# Substitutions in a minibinder against a fungal CoA-binding domain-containing protein

The target is a fungal CoA-binding domain-containing protein: MNPSLFFANKTCYGVVGASADRSKFGNKVLRWYLDRSLNAVPVNPKAPSIENIACVSSIADLKEPSKTAISIITPPSVTLQVLKQAHAMGIKDLWLQPGCESSEVNELVQQWTNAGAGMNVIFGGPCILVIGDAALMESSKL

The starting minibinder is: SARRRALERRYLRLEREALELFQQGSREAAEKRKRGWREADIREEDVSDKEHDEAFEATDDATDPEFDRAFQSLLRAMAAVAALIAQ

Modelled complex:
Amino acid sequence: MNPSLFFANKTCYGVVGASADRSKFGNKVLRWYLDRSLNAVPVNPKAPSIENIACVSSIADLKEPSKTAISIITPPSVTLQVLKQAHAMGIKDLWLQPGCESSEVNELVQQWTNAGAGMNVIFGGPCILVIGDAALMESSKL
Amino acid sequence: SARRRALERRYLRLEREALELFQQGSREAAEKRKRGWREADIREEDVSDKEHDEAFEATDDATDPEFDRAFQSLLRAMAAVAALIAQ
Repeated sequence: MNPSLFFANKTCYGVVGASADRSKFGNKVLRWYLDRSLNAVPVNPKAPSIENIACVSSIADLKEPSKTAISIITPPSVTLQVLKQAHAMGIKDLWLQPGCESSEVNELVQQWTNAGAGMNVIFGGPCILVIGDAALMESSKL
Repeated sequence: SARRRALERRYLRLEREALELFQQGSREAAEKRKRGWREADIREEDVSDKEHDEAFEATDDATDPEFDRAFQSLLRAMAAVAALIAQ
């Protein structure tokens, strides 16, 4: 996993599990991107907009998968489905916030590693709210 | 310089503390969800695809105000130290 690579050559960031409730991490992560003028799109199947940004209902609606990275703030069963869909559509940079994982999620990521699938999955503890600024700064050196 | 190295060490300490606090908060929130399912006699494996869609809003854990204050305080301290390092 490589946090600085997550930001390299990206035109879009999907925030899967985005929330309109500012007390929730799904909102804090979206605002983290917006405060840094990064092009973030909230992914939420129920809300029409969050923080005055139009939502898409699924990551399938994100354009240019090879230049898209996604932050994931969802329960583990939803996380698993999002990972499978991201792999199928060619989104390779994925940041799982702490709390989104399960043994099934970890098994899938291990299978990708063993198969050399080219996925950059940040998981197992890193939080973008804590290390994201350092990673974003380092990405400018790539 | 000795001052810059001291600031960098302080930044790393704050970073570790913030990651540890966030990870603790994430584990506690997950345990609350599992308790709620047990009390409602709902098993994790019984959650349908429709419930997954409906749960996007409901499954992001609202931060406890005390946790949020502590976490935001650590993030502000990190930003302040980073600003001193950049001078």

All structures and outcomes here are computed predictions, and none has been checked by experiment.

## Helix 1 and the loop

Problem: Phe22, on the binder's helix 1, rests against target Phe25, Pro98 and Cys127. What does F22V do?

Solution: Predicted affinity rises sharply, and this design becomes the incumbent, the base for further substitutions. Valine keeps the contacts with target Pro98 and Cys127, while binder helix 2 gains hydrogen bonds to target Ser77 and Gln81. A compact hydrophobic group probably fits here more easily than a ring, letting the rest of the binder settle.

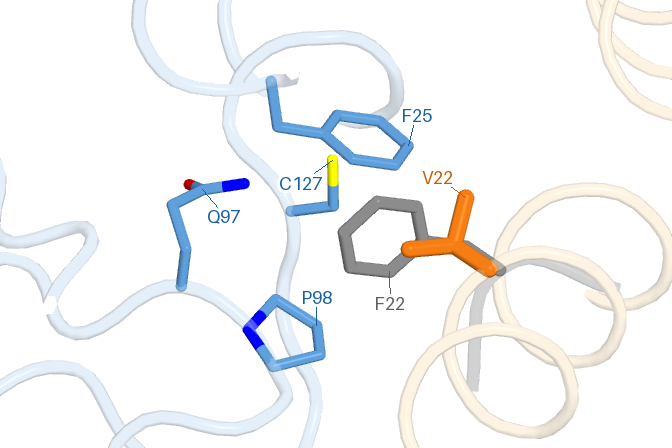
F22V, with the old side chain in gray, the new one in orange, and target Phe25, Gln97, Pro98 and Cys127 in blue. Only one of the repeated predictions is pictured each time, with dashes for its possible hydrogen bonds; the text counts only contacts that most of the models share.

Problem: One turn away, binder Ala18 lies against target Val130. How does A18I compare with the incumbent?

Solution: The modelled interaction gets much weaker, so alanine stays. Isoleucine still meets target Val130, but neighboring binder Leu19 loses touch with target Ile131. The helix seems to lie too close to the target here for a larger, branched side chain.

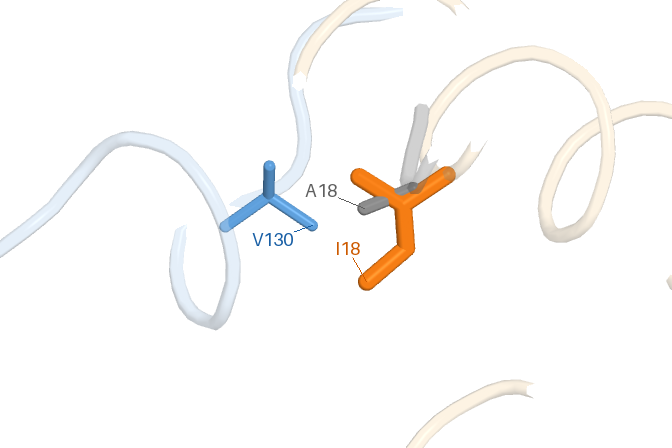
A18I beside target Val130.

Problem: Ala62, in the binder's loop, only grazes target Ser23 and Lys24. What follows from A62G?

Solution: Predicted affinity is essentially unchanged, and the incumbent stands. Glycine makes no lasting contact with the target, which suggests that the methyl group contributes little in this pose.

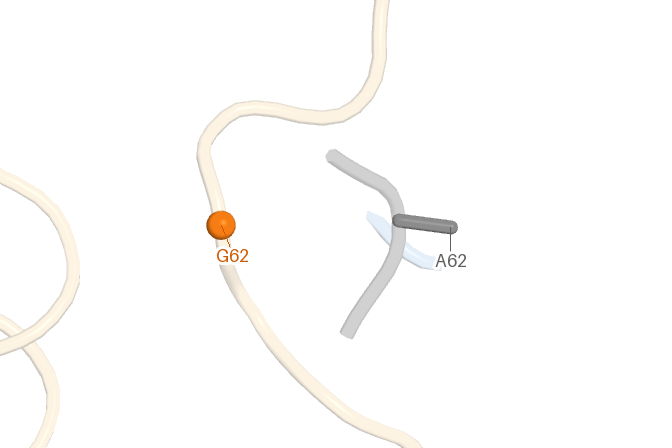
A62G, with the old binder laid onto the new pose and no target residue near enough to draw.

Problem: Binder Gln23, on helix 1, touches target Pro98 and Gly125 and hydrogen-bonds to the latter's backbone. What is the effect of Q23G?

Solution: The modelled interaction is about as strong as before, and glutamine is retained. Glycine gives up those contacts, while the binder's loop gains others with target Ser23 and Lys28. Either the glutamine's hydrogen bond is worth little, or the loop makes up for it.

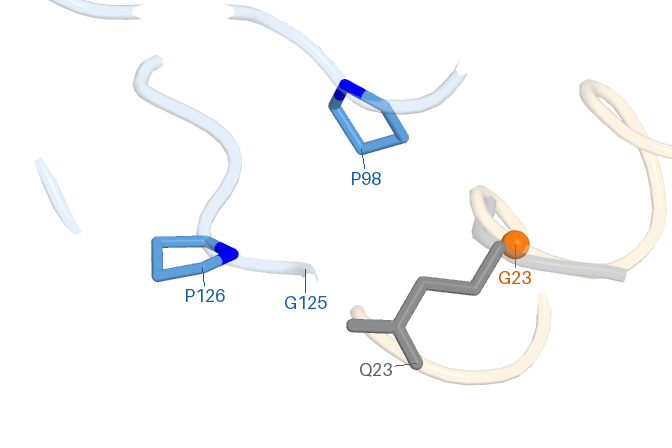
Q23G with target Pro98, Gly125 and Pro126.

## Helices 2 and 1

Problem: Lys50, on binder helix 2, has no persistent partner on the target. How does K50E fare?

Solution: The substitution is predicted to stabilize the complex and joins F22V in the incumbent. Glutamate just brushes target Lys46, and the pose shifts. Binder His52 and Phe56 now reach target Pro75, while binder Glu51 lets go of target Pro75 and Ser77. Replacing a positive charge with a negative one near a target lysine plausibly favors this arrangement.

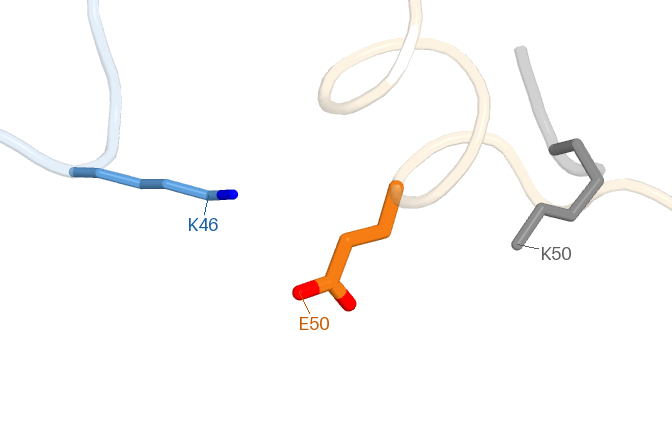
K50E near target Lys46, with the old binder laid onto the new pose.

Problem: Further along helix 2, binder Phe56 sits against target Ile73, Thr74 and Pro75. What happens with F56L?

Solution: Predicted affinity falls, and phenylalanine stays. Leucine finds no stable contact, and the salt bridge from binder Glu57 to target Lys24 disappears. Although also hydrophobic, leucine probably lacks the reach and broad face needed to cover this patch.

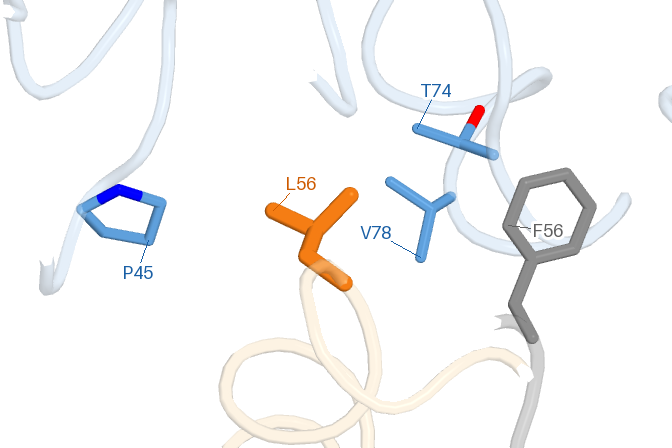
F56L with target Pro45, Thr74 and Val78, the old binder laid onto the new pose.

Problem: On helix 1, binder Gln23 still contacts target Pro98 and hydrogen-bonds to the backbone of target Gly125. What does Q23N do?

Solution: It is predicted to impair binding and is set aside. Asparagine keeps the same local contacts, but binder Phe56 loses target Ile73, and binder Glu57 loses its salt bridge. Since glycine was tolerated in the earlier incumbent, length alone is an unlikely explanation. Holding the same hydrogen bond with a shorter side chain may tug on the rest of the interface.

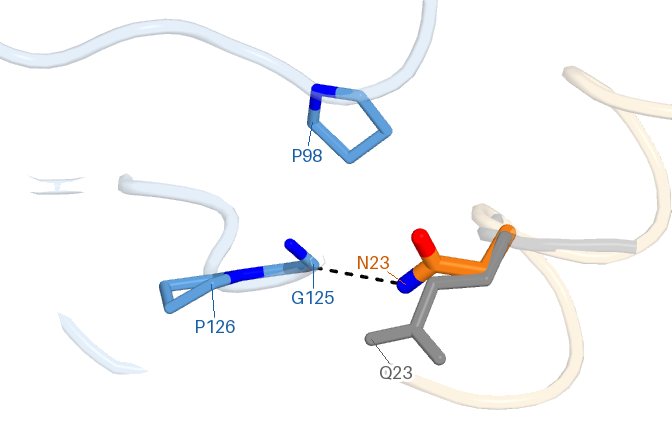
Q23N with target Pro98, Gly125 and Pro126.

Problem: Binder Asp49, on helix 2, hydrogen-bonds to target Gln81. How does the complex respond to D49E?

Solution: The modelled interaction gets weaker, so aspartate remains. Glutamate has no regular partner, and the pose shifts, moving binder Phe56 from target Ile73 and Pro75 toward target Gly17, Asn44 and Pro45. The charge is the same, so the extra methylene probably spoils the hydrogen-bond geometry.

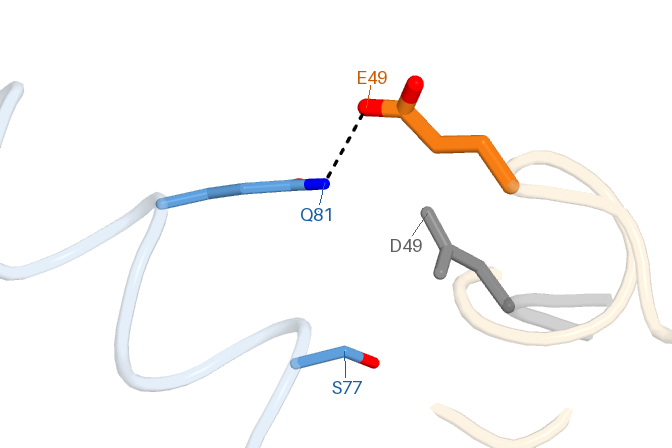
D49E with target Ser77 and Gln81.

## Helix 3 and the loop

Problem: Leu75, on binder helix 3, leans on target Val130. What comes of L75Y?

Solution: This design is predicted to destabilize the complex severely and is dropped. Tyrosine trades the nonpolar contact for hydrogen bonds to target Arg36 and Asp133, and binder Glu57 loses its salt bridge. The new bonds must compete with water and may not repay the cost of accommodating a large ring.

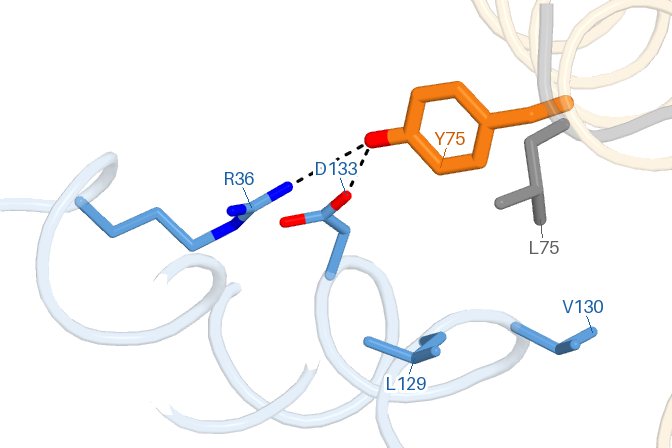
L75Y among target Arg36, Leu129, Val130 and Asp133.

Problem: In the incumbent's present pose, binder loop residue Ala62 nestles against target Lys24, Phe25 and Lys28. What does A62I change?

Solution: Predicted affinity falls, leaving alanine in place. Isoleucine touches only target Phe25, and binder Asp60 loses both its contact with target Lys24 and its hydrogen bond to the backbone of target Phe25. Given the earlier tolerance of glycine, the likely trouble is bulk that unseats the loop.

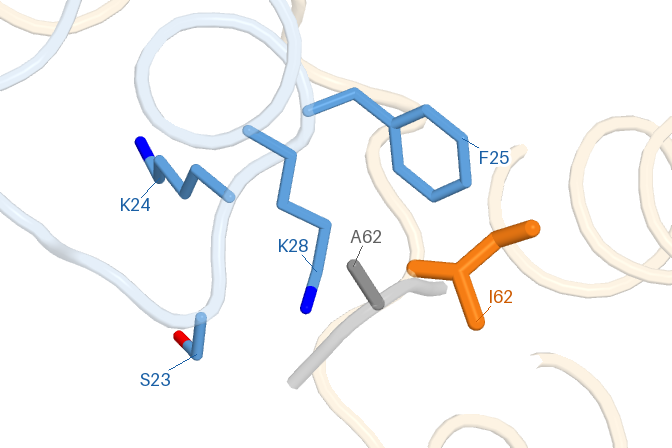
A62I with target Ser23, Lys24, Phe25 and Lys28.

## The target-facing side of helix 1

Problem: Binder Leu19 contacts target Pro126, Cys127, Val130 and Ile131. What is the result of L19N?

Solution: The modelled interaction gets far weaker, and the incumbent holds. Asparagine hydrogen-bonds to the backbone of target Cys127 and still touches target Val130, but loses the other partners. A polar bond appears to be a poor exchange for covering this largely nonpolar surface.

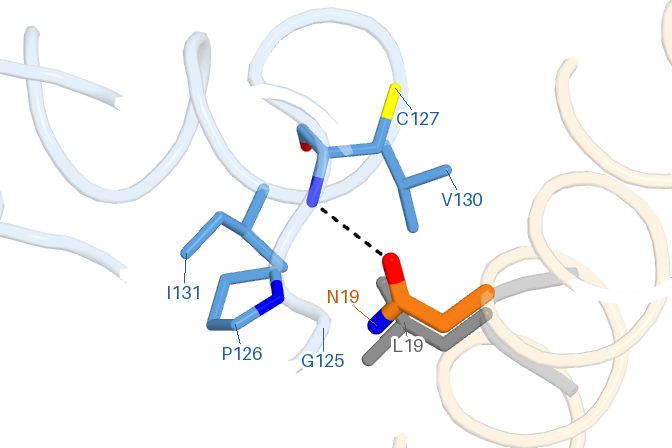
L19N with target Gly125, Pro126, Cys127, Val130 and Ile131.

Problem: A turn earlier, binder Glu15 lies alongside target Ile131. How does E15W fare?

Solution: It is predicted to impair binding greatly and is not kept. This design cannot be placed reliably on the target, so contacts cannot explain the result. The large indole may simply not fit.

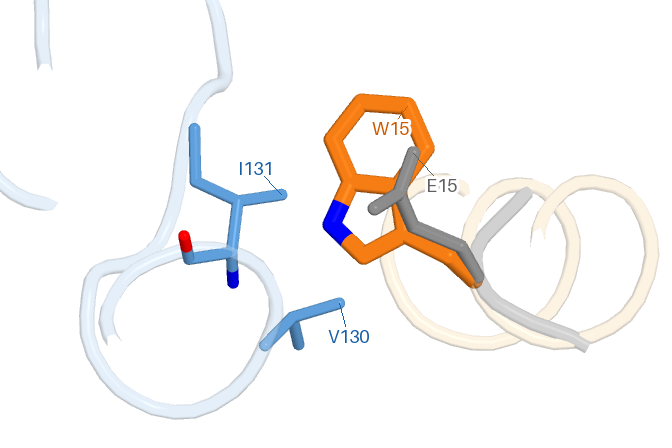
E15W near target Val130 and Ile131, with the variant laid onto the earlier design's pose.

Problem: Binder Ser26 sits against target Pro98. What happens with S26F?

Solution: The substitution is predicted to destabilize the complex, so serine stays. The ring reaches target Phe25, Gln97 and Pro98, but the pose shifts, parting binder Leu19 from target Cys127 and binder His52 from target Pro75. The added bulk probably wins local contact at the expense of the overall fit.

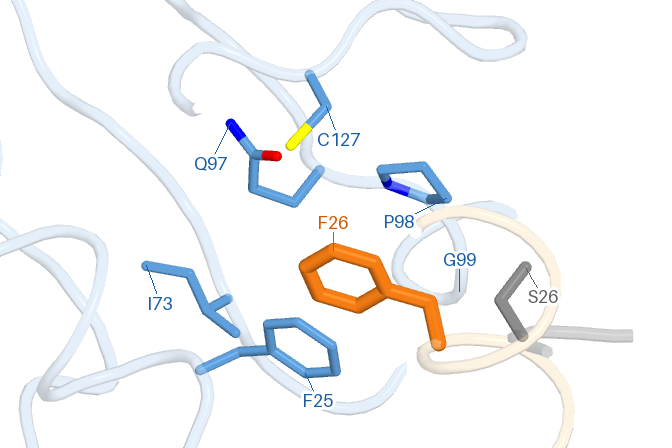
S26F amid target residues including Phe25, Gln97, Pro98 and Cys127.

Problem: Binder Leu19 spans target Pro126, Cys127, Val130 and Ile131. What does L19G do?

Solution: Predicted affinity falls steeply, and the design is discarded. Glycine scarcely reaches target Val130, and the binder shifts. Removing the side chain probably leaves the nonpolar patch uncovered, and glycine may also loosen the helix.

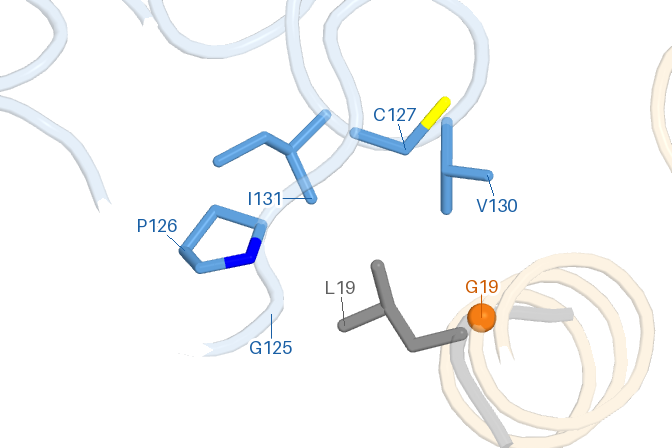
L19G with target Gly125, Pro126, Cys127, Val130 and Ile131.

Problem: L19Y puts an aromatic ring where binder Leu19 meets that same patch. How does it compare?

Solution: The modelled interaction gets much weaker, and leucine is kept. Tyrosine lies against target Gly125 instead of leucine's partners, and the pose moves. Together with asparagine and glycine, this suggests that the site selects for both nonpolar character and shape.

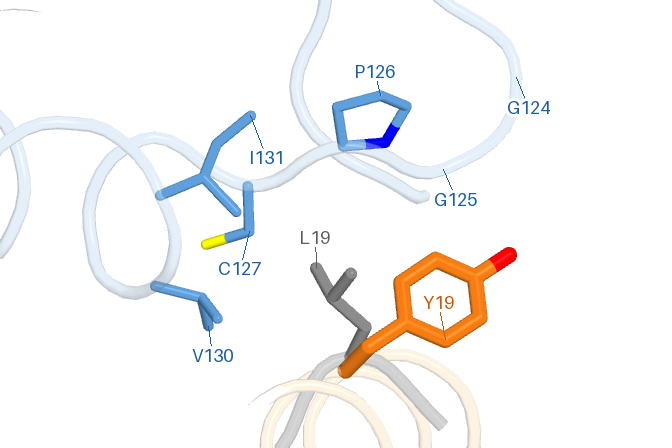
L19Y with target Gly124, Gly125, Pro126, Cys127, Val130 and Ile131.

## The loop and the adjoining helix 3

Problem: Binder Asp61, in the loop, makes only glancing contact with target Phe25. What follows from D61P?

Solution: It is predicted to improve binding and enters the incumbent. Proline rests against target Phe25, and binder Ser26 gains a hydrogen bond to the backbone of target Pro98. A nonpolar ring likely suits the aromatic neighbor better than a carboxylate does, and proline may also stiffen the loop in a useful shape.

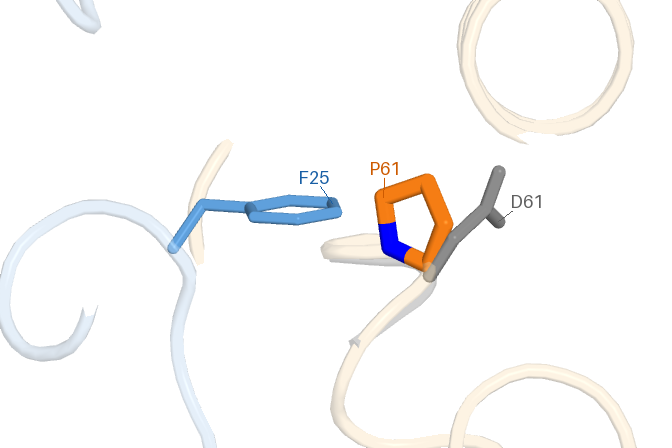
D61P beside target Phe25.

Problem: On helix 3, binder Leu75 touches target Val130. What is the effect of L75V?

Solution: Predicted affinity stays about level, and the incumbent keeps leucine. Valine only skims target Leu129. Leucine's contact therefore seems dispensable, which points to bulk or polarity as the trouble with tyrosine.

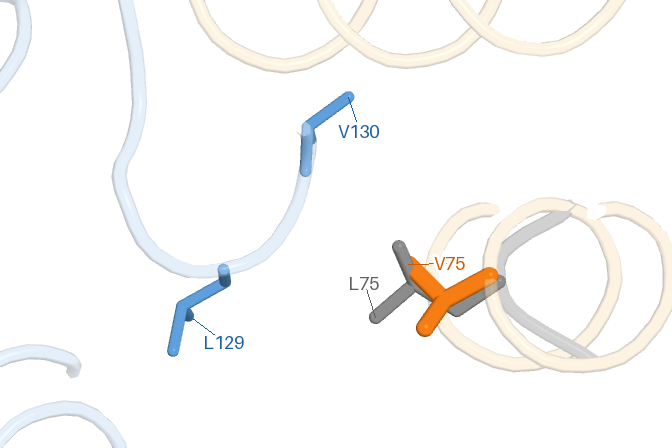
L75V with target Leu129 and Val130.

## The whole interface

The best design carries F22V+K50E+D61P. Its interface is modelled with confidence, and its predicted affinity is far above that of the start.

Its sequence is: SARRRALERRYLRLEREALELVQQGSREAAEKRKRGWREADIREEDVSDEEHDEAFEATDPATDPEFDRAFQSLLRAMAAVAALIAQ

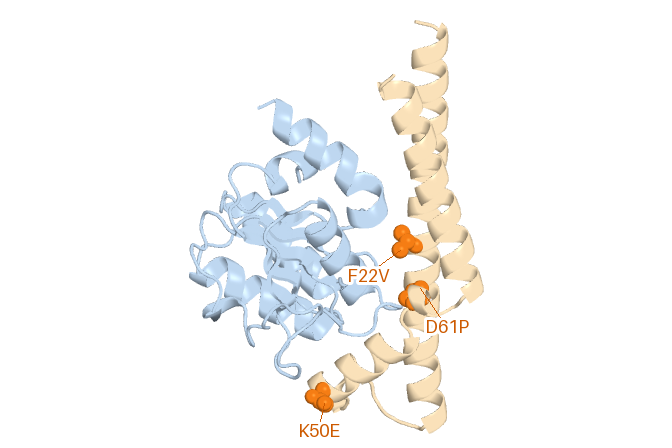
The final complex, with the target in pale blue, the binder in pale orange and the side chains that differ from the start as orange spheres.

The predictions favor a closely fitted, largely nonpolar face on binder helix 1, set against target Pro98, Pro126, Cys127, Val130 and Ile131. That means leucine at binder position 19, a compact valine at 22, and small residues at 18 and 26. On helix 2, they favor an aromatic Phe56 against target Ile73 to Pro75, a short acidic side chain at binder position 49, and a glutamate at 50, which forms a salt bridge with target Lys46 in the final model. In the binder's loop, they favor Pro61 against target Phe25 and a small residue at position 62.

Binder position 23 tolerates glycine but not asparagine, and position 75 tolerates valine but not tyrosine. The substitutions to avoid are bulky ones at binder positions 15, 18, 26, 62 and 75, and polar, tiny or aromatic replacements for Leu19. In these models, a new hydrogen bond or a wider local contact is no gain if it unsettles the fit elsewhere.